User: A glutamate sits amid histidines and tyrosines at this site on the carrier domain of mycosubtilin synthase subunit C, from Bacillus subtilis. How does this antibody Fv engage it?

Target: APRTLIEKQLAEIWKEVLAHSELGIKDNFFDVGGHSLKVLQLVDQINKVMGIKLHYHVVYEAPTIETMAHAIQAAA

Starting Fv: VH: QVQLVQSGAEVKKPGASVKVSCKAFGYTFTDYVIHWVRQAPGQGLEWVGWINPYSGETNYAQKFQGRVTMTRDTSISTAYMELSRLRSDDTAVYYCARFGIGAGSLDIWGQGTMVTVSS VL: DIQMTQSPSSVSASVGDRVTIACRASESIFNDVNWYQQRPGKAPQLLIYAADDLESGVPSRFSGSGSGTDFTLTINSLQPEDFATYYCQQTFGRAITFGGGTKLEIK

In silico complex, binder last:
């Protein structure tokens, strides 16, 4: 379950992009319906909603809500 | 100062293994992914793979799958790359570099470790 | 894997010249191109990221442009310290790849 504000925001964005109603913070984006086109959608939505500048490659390097939230905190 | 400091030069025989270390200074080691890039003498840059020190997850270039292992020790802020079953065309300078999350680029590089494989 | 084709492989130029280096991706990569400078015997250093954004501390005589598949690095008014090898790099795909490099030599 999401524990932080960033994790909660990511969970909502992931659910929209993946059209998926049940996601754990340790679920891998590419295991739950993600692919390269959805990487673009995900990052664009994250940057729009959160007002940040996350690079698309980060999804490959931090592919879970938990690791992606960590990456976002490091970028802040 | 933010920097990556690598272990010293290595000379190996074909068939041996080598393990190169990369110690991070001046930033939180677990916040940034470490990439490994090699450069054969007189040649261009070749990506080997990366390790995420936070999660321990790795991704290797197809060419090195099965021969490379990347690890880290977060207690000493150090990443490692081990390459096995060495052959002469593995002779190269091996660099570690930090991946900038916003820029999506390798913003800090180690000094490089020369690995020479000769019979 | 996404291939990066860099041209020319070498160029001779004089101090004060303007030089343009090209990089072509084998498929559309949006703007996910970085440029690195490598001086002889040294590690590469980041110059430009996201096709056209200068890294902090990089002189304004360096510029990047392009999107999709065709990208360029331009150096205006070459200085002695600019004689080096330049590499493009894509970060769009899961596997990262570099161009073959362009060696910039003093005429």
């Amino acid at each position: 379950a999401p524990r932080t504000l960033i994790e909660k925001q990511l969970a909502e964005i992931w659910k929209e992009v993946l059209a998926h109603s049940e996601l754990g913070i340790k679920d891998n984006f590419f295991d739950v319906g993600g692919h390269s086109l959805k990487v673009l959608q995900l990052v664009d939505q994250i940057n729009k909603v959160m007002g940040i500048k996350l690079h698309y490659h980060v999804v490959y390097e931090a592919p879970t809500i938990e690791t992606m939230a960590h990456a976002i905190q490091a970028a802040a | 100062q933010v920097q990556l400091v690598q272990s010293g030069a290595e000379v190996k025989k074909p068939g041996a293994s080598v393990k190169v270390s990369c110690k991070a200074f001046g930033y939180t080691f677990t916040d940034y992914v470490i990439h490994w890039v090699r450069q054969a003498p007189g040649q261009g840059l070749e990506w080997v793979g990366w390790i995420n020190p936070y999660s321990g997850e790795t991704n290797y270039a197809q060419k090195f799958q099965g021969r490379v292992t990347m690890t880290r020790d977060t207690s000493i802020s150090t990443a490692y790359m081990e390459l096995s079953r060495l052959r002469s065309d593995d002779t190269a300078v091996y660099y570690c570099a930090r991946f900038g999350i916003g820029a999506g680029s390798l913003d800090i590089w180690g000094q490089g470790t020369m690995v020479t494989v000769s019979s | 894997d996404i291939q990066m084709t860099q041209s020319p492989s070498s160029v001779s130029a004089s101090v004060g010249d303007r030089v343009t280096i090209a990089c072509r991706a084998s498929e559309s990569i949006f703007n996910d191109v970085n440029w690195y400078q490598q001086r002889p015997g040294k590690a590469p250093q980041l110059l430009i990221y996201a096709a056209d954004d200068l890294e902090s501390g990089v002189p304004s005589r360096f510029s990047g442009s392009g999107s999709g598949t065709d990208f360029t690095l331009t150096i205006n008014s070459l200085q002695p310290e600019d004689f080096a090898t330049y590499y493009c790099q894509q970060t769009f795909g899961r596997a990262i790849t570099f161009g073959g490099g362009t060696k910039l030599e003093i005429k």

Advisor: Every structure and binding change here is a computed prediction, not an experimental observation. Numbering is sequential along each chain rather than by an antibody scheme. Binder residues carry VH or VL, and all others are the target's.

The glutamate is Glu61. It hydrogen-bonds to VH His35 and, through its backbone, to VH Asn52, while VH Val33, VH Trp50 and VH Phe99 surround it. On one side, VH reaches the target helix bearing Thr67 and His70. On the other, VL meets Leu40, His55, Tyr56, His57 and Tyr60. Each trial is compared with the parent, meaning the best design so far.

User: VH Ile101 in CDR-H3 makes a backbone-to-backbone hydrogen bond with His55 and rests against Val58, Ala71 and Ala75. What happens to affinity when VH p.Ile101Pro is introduced?

Advisor: Predicted affinity rises, and the mutation is carried forward. Proline keeps the bond to His55 and lies against Ala74 and Ala75. Its ring may steady the loop while still offering a nonpolar surface to these alanines.

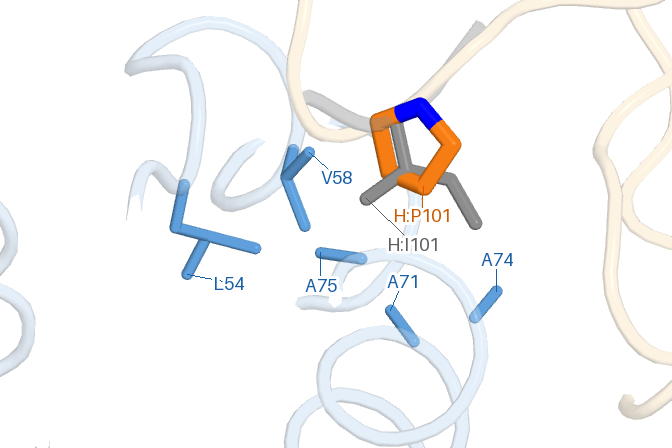
VH p.Ile101Pro, with the old side chain gray, the new one orange, and target Leu54, Val58, Ala71, Ala74 and Ala75 blue. Throughout, dashed lines are the polar contacts of just the one model drawn; the text follows the consensus of the predictions, so the two can differ.

User: VH Phe99, in the same loop, lies against His57 and Glu61. Does binding survive VH p.Phe99Tyr intact?

Advisor: No, it is predicted to weaken, so the parent stays. Tyrosine touches the same residues, but contacts shift elsewhere. VH Tyr54 gains Glu66, VH Pro101 trades Ala75 for Val58, and VH Thr30 loses its backbone hydrogen bond to His70. Accommodating the added hydroxyl may nudge the whole interface.

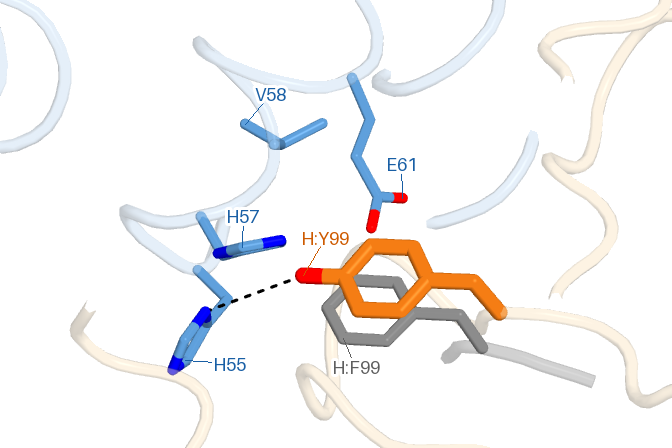
VH p.Phe99Tyr beside target His55, His57, Val58 and Glu61.

User: VH Phe99 touches His57 and Glu61, VH Pro101 meets His55, Ala74 and Ala75, and VL Arg94 in CDR-L3 leans on Tyr60. Would VH p.Phe99Ile/VH p.Pro101Ala/VL p.Arg94Trp make the binder better?

Advisor: Probably not; it looks far worse and is dropped. No reliable bound arrangement emerges, so the new contacts are unknown. Losing an aromatic ring, a loop constraint or a positive charge could each matter, and this trial cannot separate them.

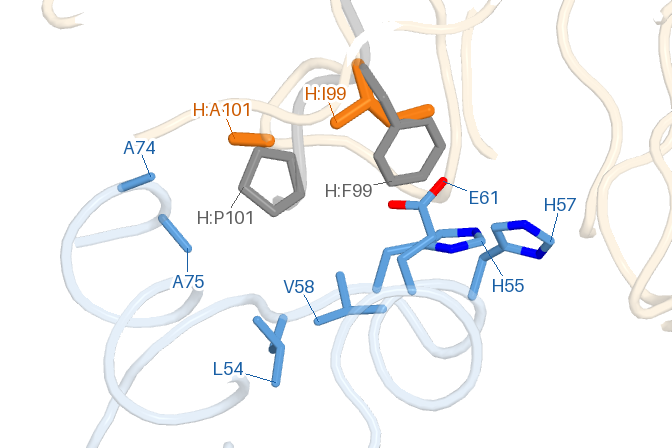
VH p.Phe99Ile/VH p.Pro101Ala laid onto the parent's pose, near target His55, His57, Glu61, Ala74 and Ala75.

User: VH Asp31 in CDR-H1 hydrogen-bonds to His70, VH Gly104 in CDR-H3 grazes His55, and VL Phe92 in CDR-L3 covers Leu40. What happens to affinity with VH p.Asp31Glu/VH p.Gly104Thr/VL p.Phe92Met?

Advisor: Computed affinity falls sharply, and the parent stands. The complex is too uncertain to read contacts from. A longer acid might misalign with His70, or threonine might crowd the loop, but no single mutation can be blamed.

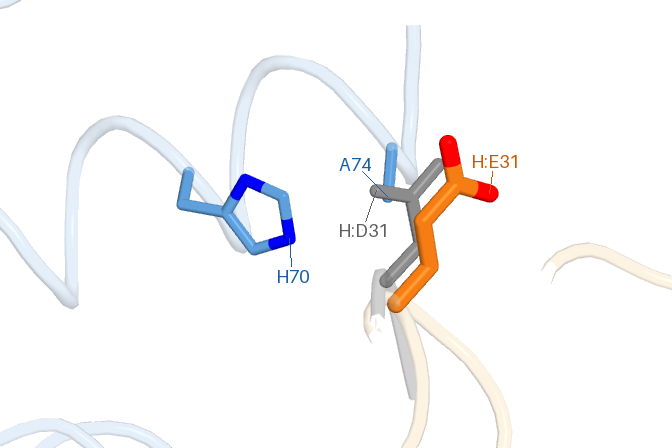
VH p.Asp31Glu with target His70 and Ala74.

User: VL Phe30 in CDR-L1 also touches Leu40. Does binding survive VL p.Phe30Leu intact?

Advisor: Yes, and it is predicted to improve, making this the new parent. Leucine settles against Tyr56 instead, while VH Pro101 loses touch with Ala74. A smaller, branched hydrophobic side chain may fit this nonpolar edge more comfortably.

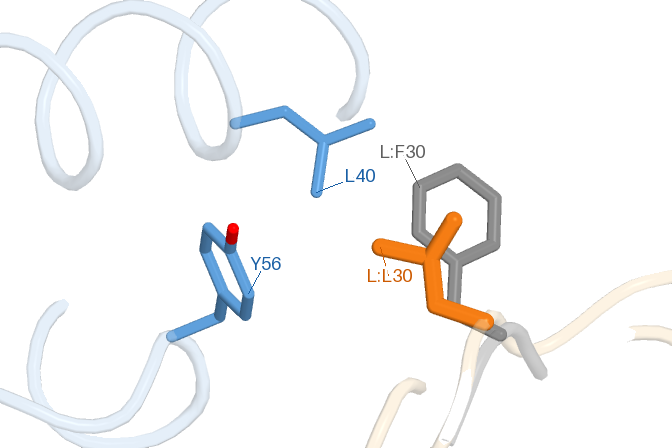
VL p.Phe30Leu with target Leu40 and Tyr56.

User: VL Arg94 rests on Tyr60. Would VL p.Arg94Glu make the binder better?

Advisor: Probably not; the prediction is far worse, so arginine stays. The variant cannot be placed on the target with confidence. Arginine's long, positive side chain suits an aromatic neighbour, whereas a negative charge may be unwelcome near Tyr60 and Glu61.

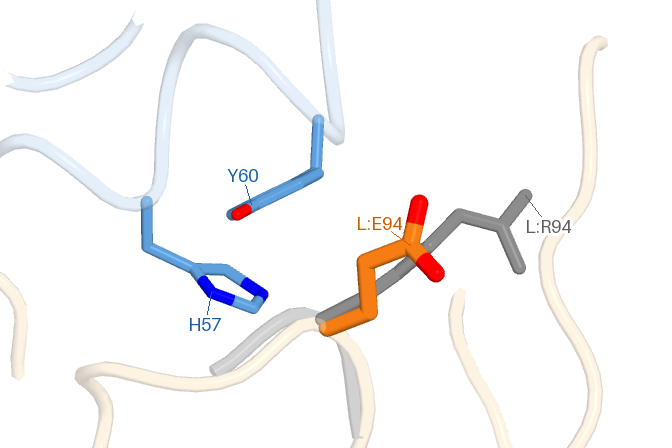
VL p.Arg94Glu laid onto the parent's pose, with target His57 and Tyr60.

User: VH Pro101 now meets His55 and Ala75, VL Asp32 in CDR-L1 presses against His55 and hydrogen-bonds to it, and VL Phe92 touches Leu40. What happens to affinity with VH p.Pro101Tyr/VL p.Asp32Ser/VL p.Phe92Ile?

Advisor: Modelled affinity rises, and all three mutations enter the parent. VH Tyr101 keeps the backbone bond to His55 and spreads over Val58, Ala71 and Ala74. VL Ser32 still hydrogen-bonds to His55, and VL Ile92 reaches both Leu40 and Tyr56. Fuller coverage of the nonpolar patches is a plausible reason, though the credit belongs to the set.

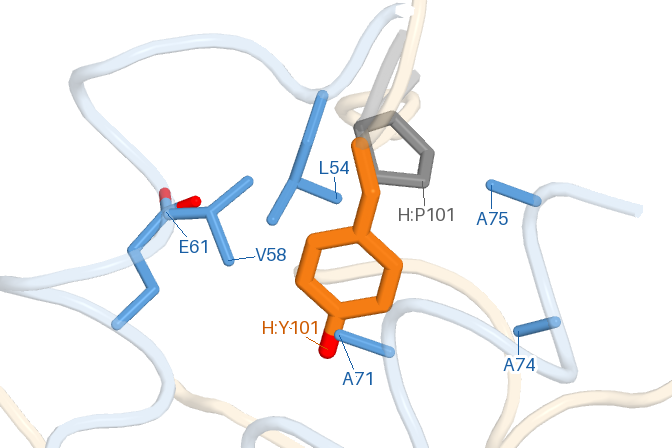
VH p.Pro101Tyr among target Leu54, Val58, Glu61, Ala71, Ala74 and Ala75.

User: In this parent, VL Arg94 touches Tyr60 and also hydrogen-bonds through its backbone to His57. Does binding survive VL p.Arg94Glu intact here?

Advisor: No, it is expected to weaken, and the mutation is left out. Glutamate still touches Tyr60, but the bond to His57 disappears. A setback in both parents suggests that an acid suits this position poorly.

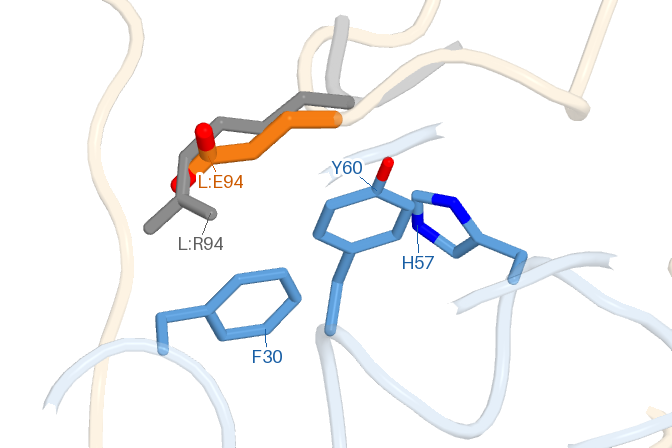
VL p.Arg94Glu with target Phe30, His57 and Tyr60.

User: VH Ser105 in CDR-H3 has no consistent contact with the target. Would VH p.Ser105Ala make the binder better?

Advisor: Probably not; it looks worse, so serine remains. Alanine makes no lasting contact either, and VH Tyr101 loses Ala74. Direct contacts at the mutated position explain nothing, though the serine hydroxyl might help shape the loop.

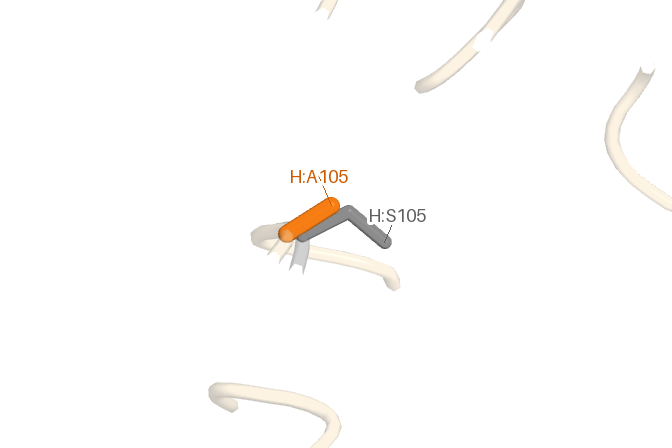
VH p.Ser105Ala, with no target residue close enough to be drawn.

User: VH Thr30 in CDR-H1 now only brushes His70. In CDR-H2, VH Asn52 bonds to the Glu61 backbone and VH Glu57 lies against Pro63. What happens to affinity with VH p.Thr30Val/VH p.Asn52His/VH p.Glu57Asp?

Advisor: Predicted affinity falls steeply, and none is kept. VH His52 merely skims Glu61, without the hydrogen bond, while VH Val30 and VH Asp57 have no stable contact. Ala74 engages VH Tyr32 in place of VH Tyr101. Losing the grip on Glu61 and Pro63 probably contributes, but the individual effects are unresolved.

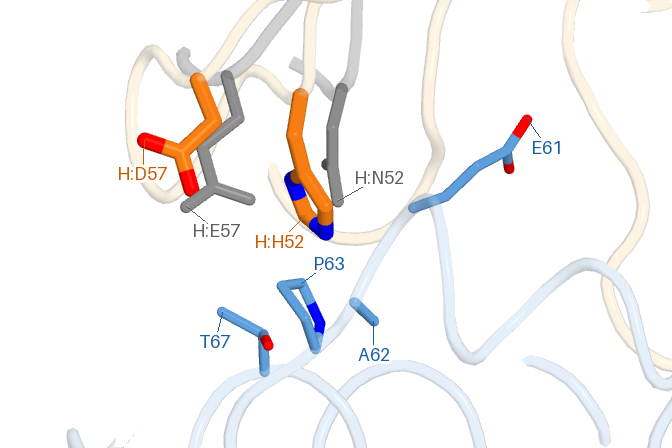
VH p.Asn52His/VH p.Glu57Asp with target Glu61, Ala62, Pro63 and Thr67.

User: VH Tyr54 in CDR-H2 lies across Thr67 and His70. Does binding survive VH p.Tyr54Ser intact?

Advisor: No, it is predicted to weaken greatly, so tyrosine stays. No dependable placement is found for the variant. Serine is probably too small to replace the broad ring against this helix.

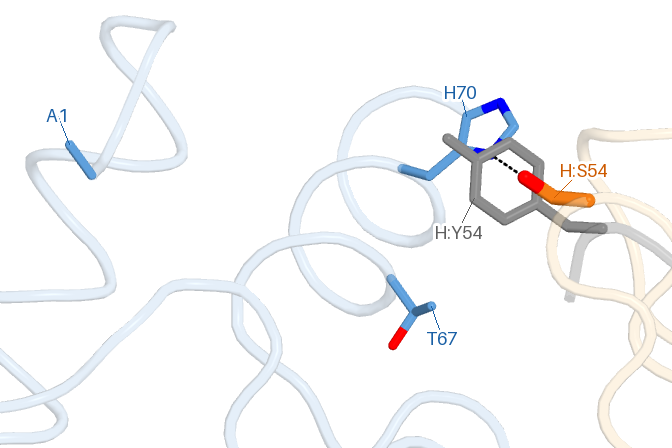
VH p.Tyr54Ser with target Ala1, Thr67 and His70.

User: VH Glu57 touches Pro63. Would VH p.Glu57Tyr make the binder better?

Advisor: Probably not; it looks about the same, and the parent is retained. Tyrosine also rests on Pro63, and VH Trp50 gains a hydrogen bond to target His57. Reach may matter more than charge here, which would fit the shorter aspartate losing this contact.

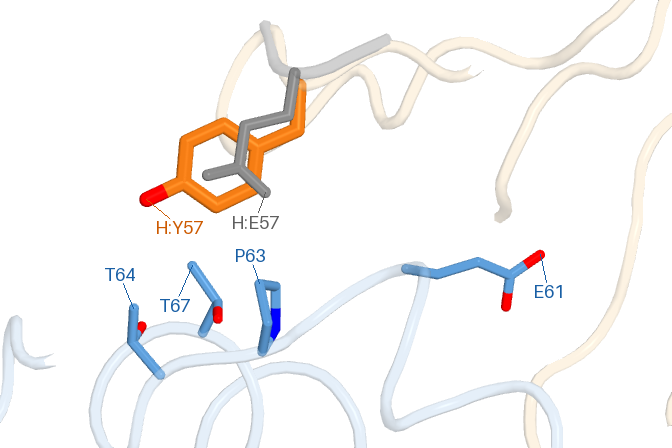
VH p.Glu57Tyr with target Glu61, Pro63, Thr64 and Thr67.

User: VH Tyr101 bonds to the His55 backbone and covers Val58, Ala71 and Ala74. What happens to affinity with VH p.Tyr101Gly?

Advisor: Computed affinity falls a long way, so tyrosine is kept. Glycine preserves the backbone bond but loses the nonpolar contacts. The position seems to need a side chain covering the patch, and glycine's flexibility may add to the cost.

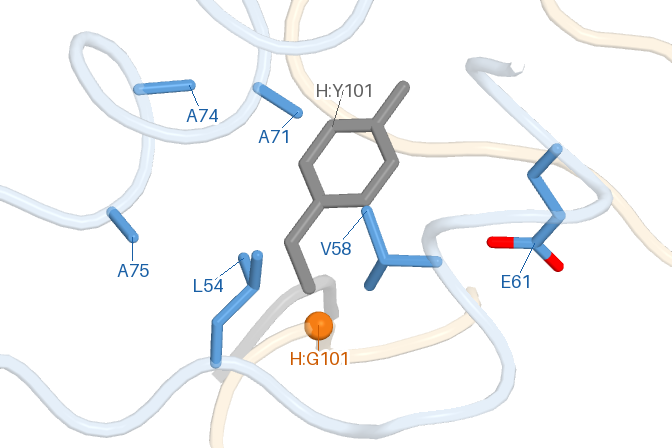
VH p.Tyr101Gly among target Leu54, Val58, Glu61, Ala71, Ala74 and Ala75.

User: VH Tyr101 covers that patch, VH Phe99 touches His57 and Glu61, and VL Arg94 meets His57 and Tyr60. Does binding survive VH p.Phe99Tyr/VH p.Tyr101Pro/VL p.Arg94Glu intact?

Advisor: No, modelled binding weakens severely, and the set is dropped. VH Tyr99 hydrogen-bonds to His55 and keeps Glu61 but leaves His57. VH Pro101 retains the backbone bond, Val58 and Ala71, and VL Glu94 keeps the arginine's contacts. These modest shifts hardly explain so large a loss, although the mutations at VH 99 and VL 94 each look unfavorable alone.

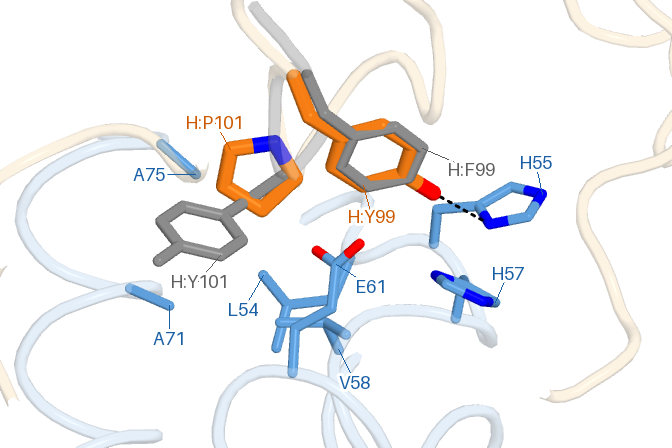
VH p.Phe99Tyr/VH p.Tyr101Pro near target His55, His57, Val58, Glu61 and Ala71.

User: VH Leu106 in CDR-H3 makes no persistent target contact. Would VH p.Leu106Phe make the binder better?

Advisor: Probably not; it looks essentially unchanged, so leucine stays. Phenylalanine finds no regular partner on the target either, and the extra bulk appears to be tolerated.

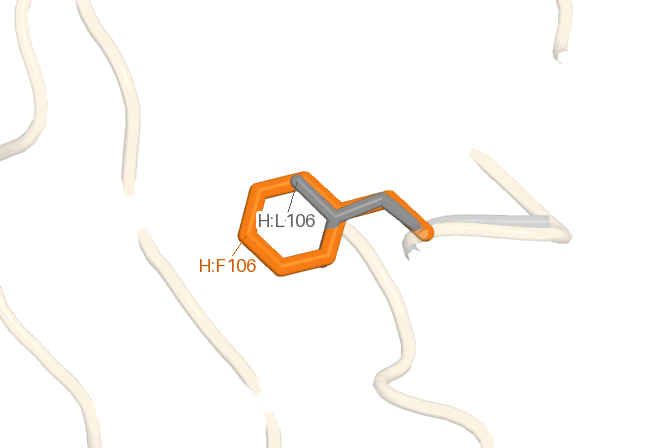
VH p.Leu106Phe, with no target residue near enough to be shown.

User: Which design comes out best overall?

Advisor: The best is this Fv: VH: QVQLVQSGAEVKKPGASVKVSCKAFGYTFTDYVIHWVRQAPGQGLEWVGWINPYSGETNYAQKFQGRVTMTRDTSISTAYMELSRLRSDDTAVYYCARFGYGAGSLDIWGQGTMVTVSS VL: DIQMTQSPSSVSASVGDRVTIACRASESILNSVNWYQQRPGKAPQLLIYAADDLESGVPSRFSGSGSGTDFTLTINSLQPEDFATYYCQQTIGRAITFGGGTKLEIK

It carries VH p.Ile101Tyr/VL p.Phe30Leu/VL p.Asp32Ser/VL p.Phe92Ile. It is predicted to be far better than the start, with moderate confidence in the modelled interface.

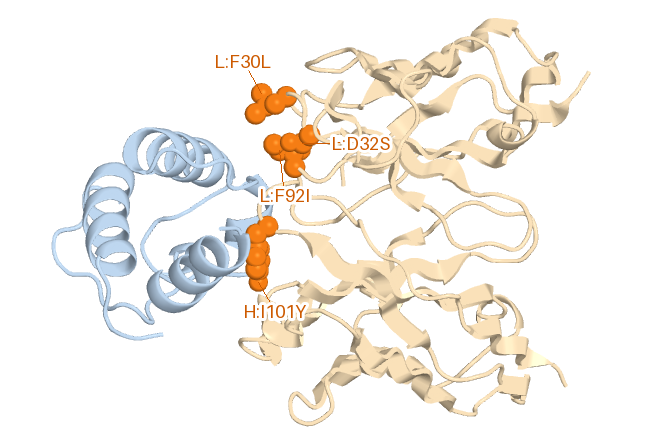
The final complex, with the target pale blue, the binder pale orange, and side chains that differ from the start as orange spheres.

User: What does this target want from a binder?

Advisor: The predictions favor a design that holds Glu61 with hydrogen bonds from VH His35 and VH Asn52, flanked by the rings of VH Trp50 and VH Phe99, though of these only VH Phe99 is varied alone. VH 101 bonds to the His55 backbone and does best with a side chain covering the nonpolar patch around Val58, Ala71 and Ala74, tyrosine in the best design. They also favor an aromatic ring at VH 54 against Thr67 and His70, and arginine at VL 94 against Tyr60.

Branched hydrophobic residues at VL 30 and VL 92 appear to suit Leu40 and Tyr56, with a small polar partner for His55 at VL 32, although only the VL 30 gain is isolated. VH 57 and VH 106 tolerate aromatic replacements without benefit. The predictions argue against glycine at VH 101, serine at VH 54, glutamate at VL 94, adding a hydroxyl at VH 99, and removing one at VH 105.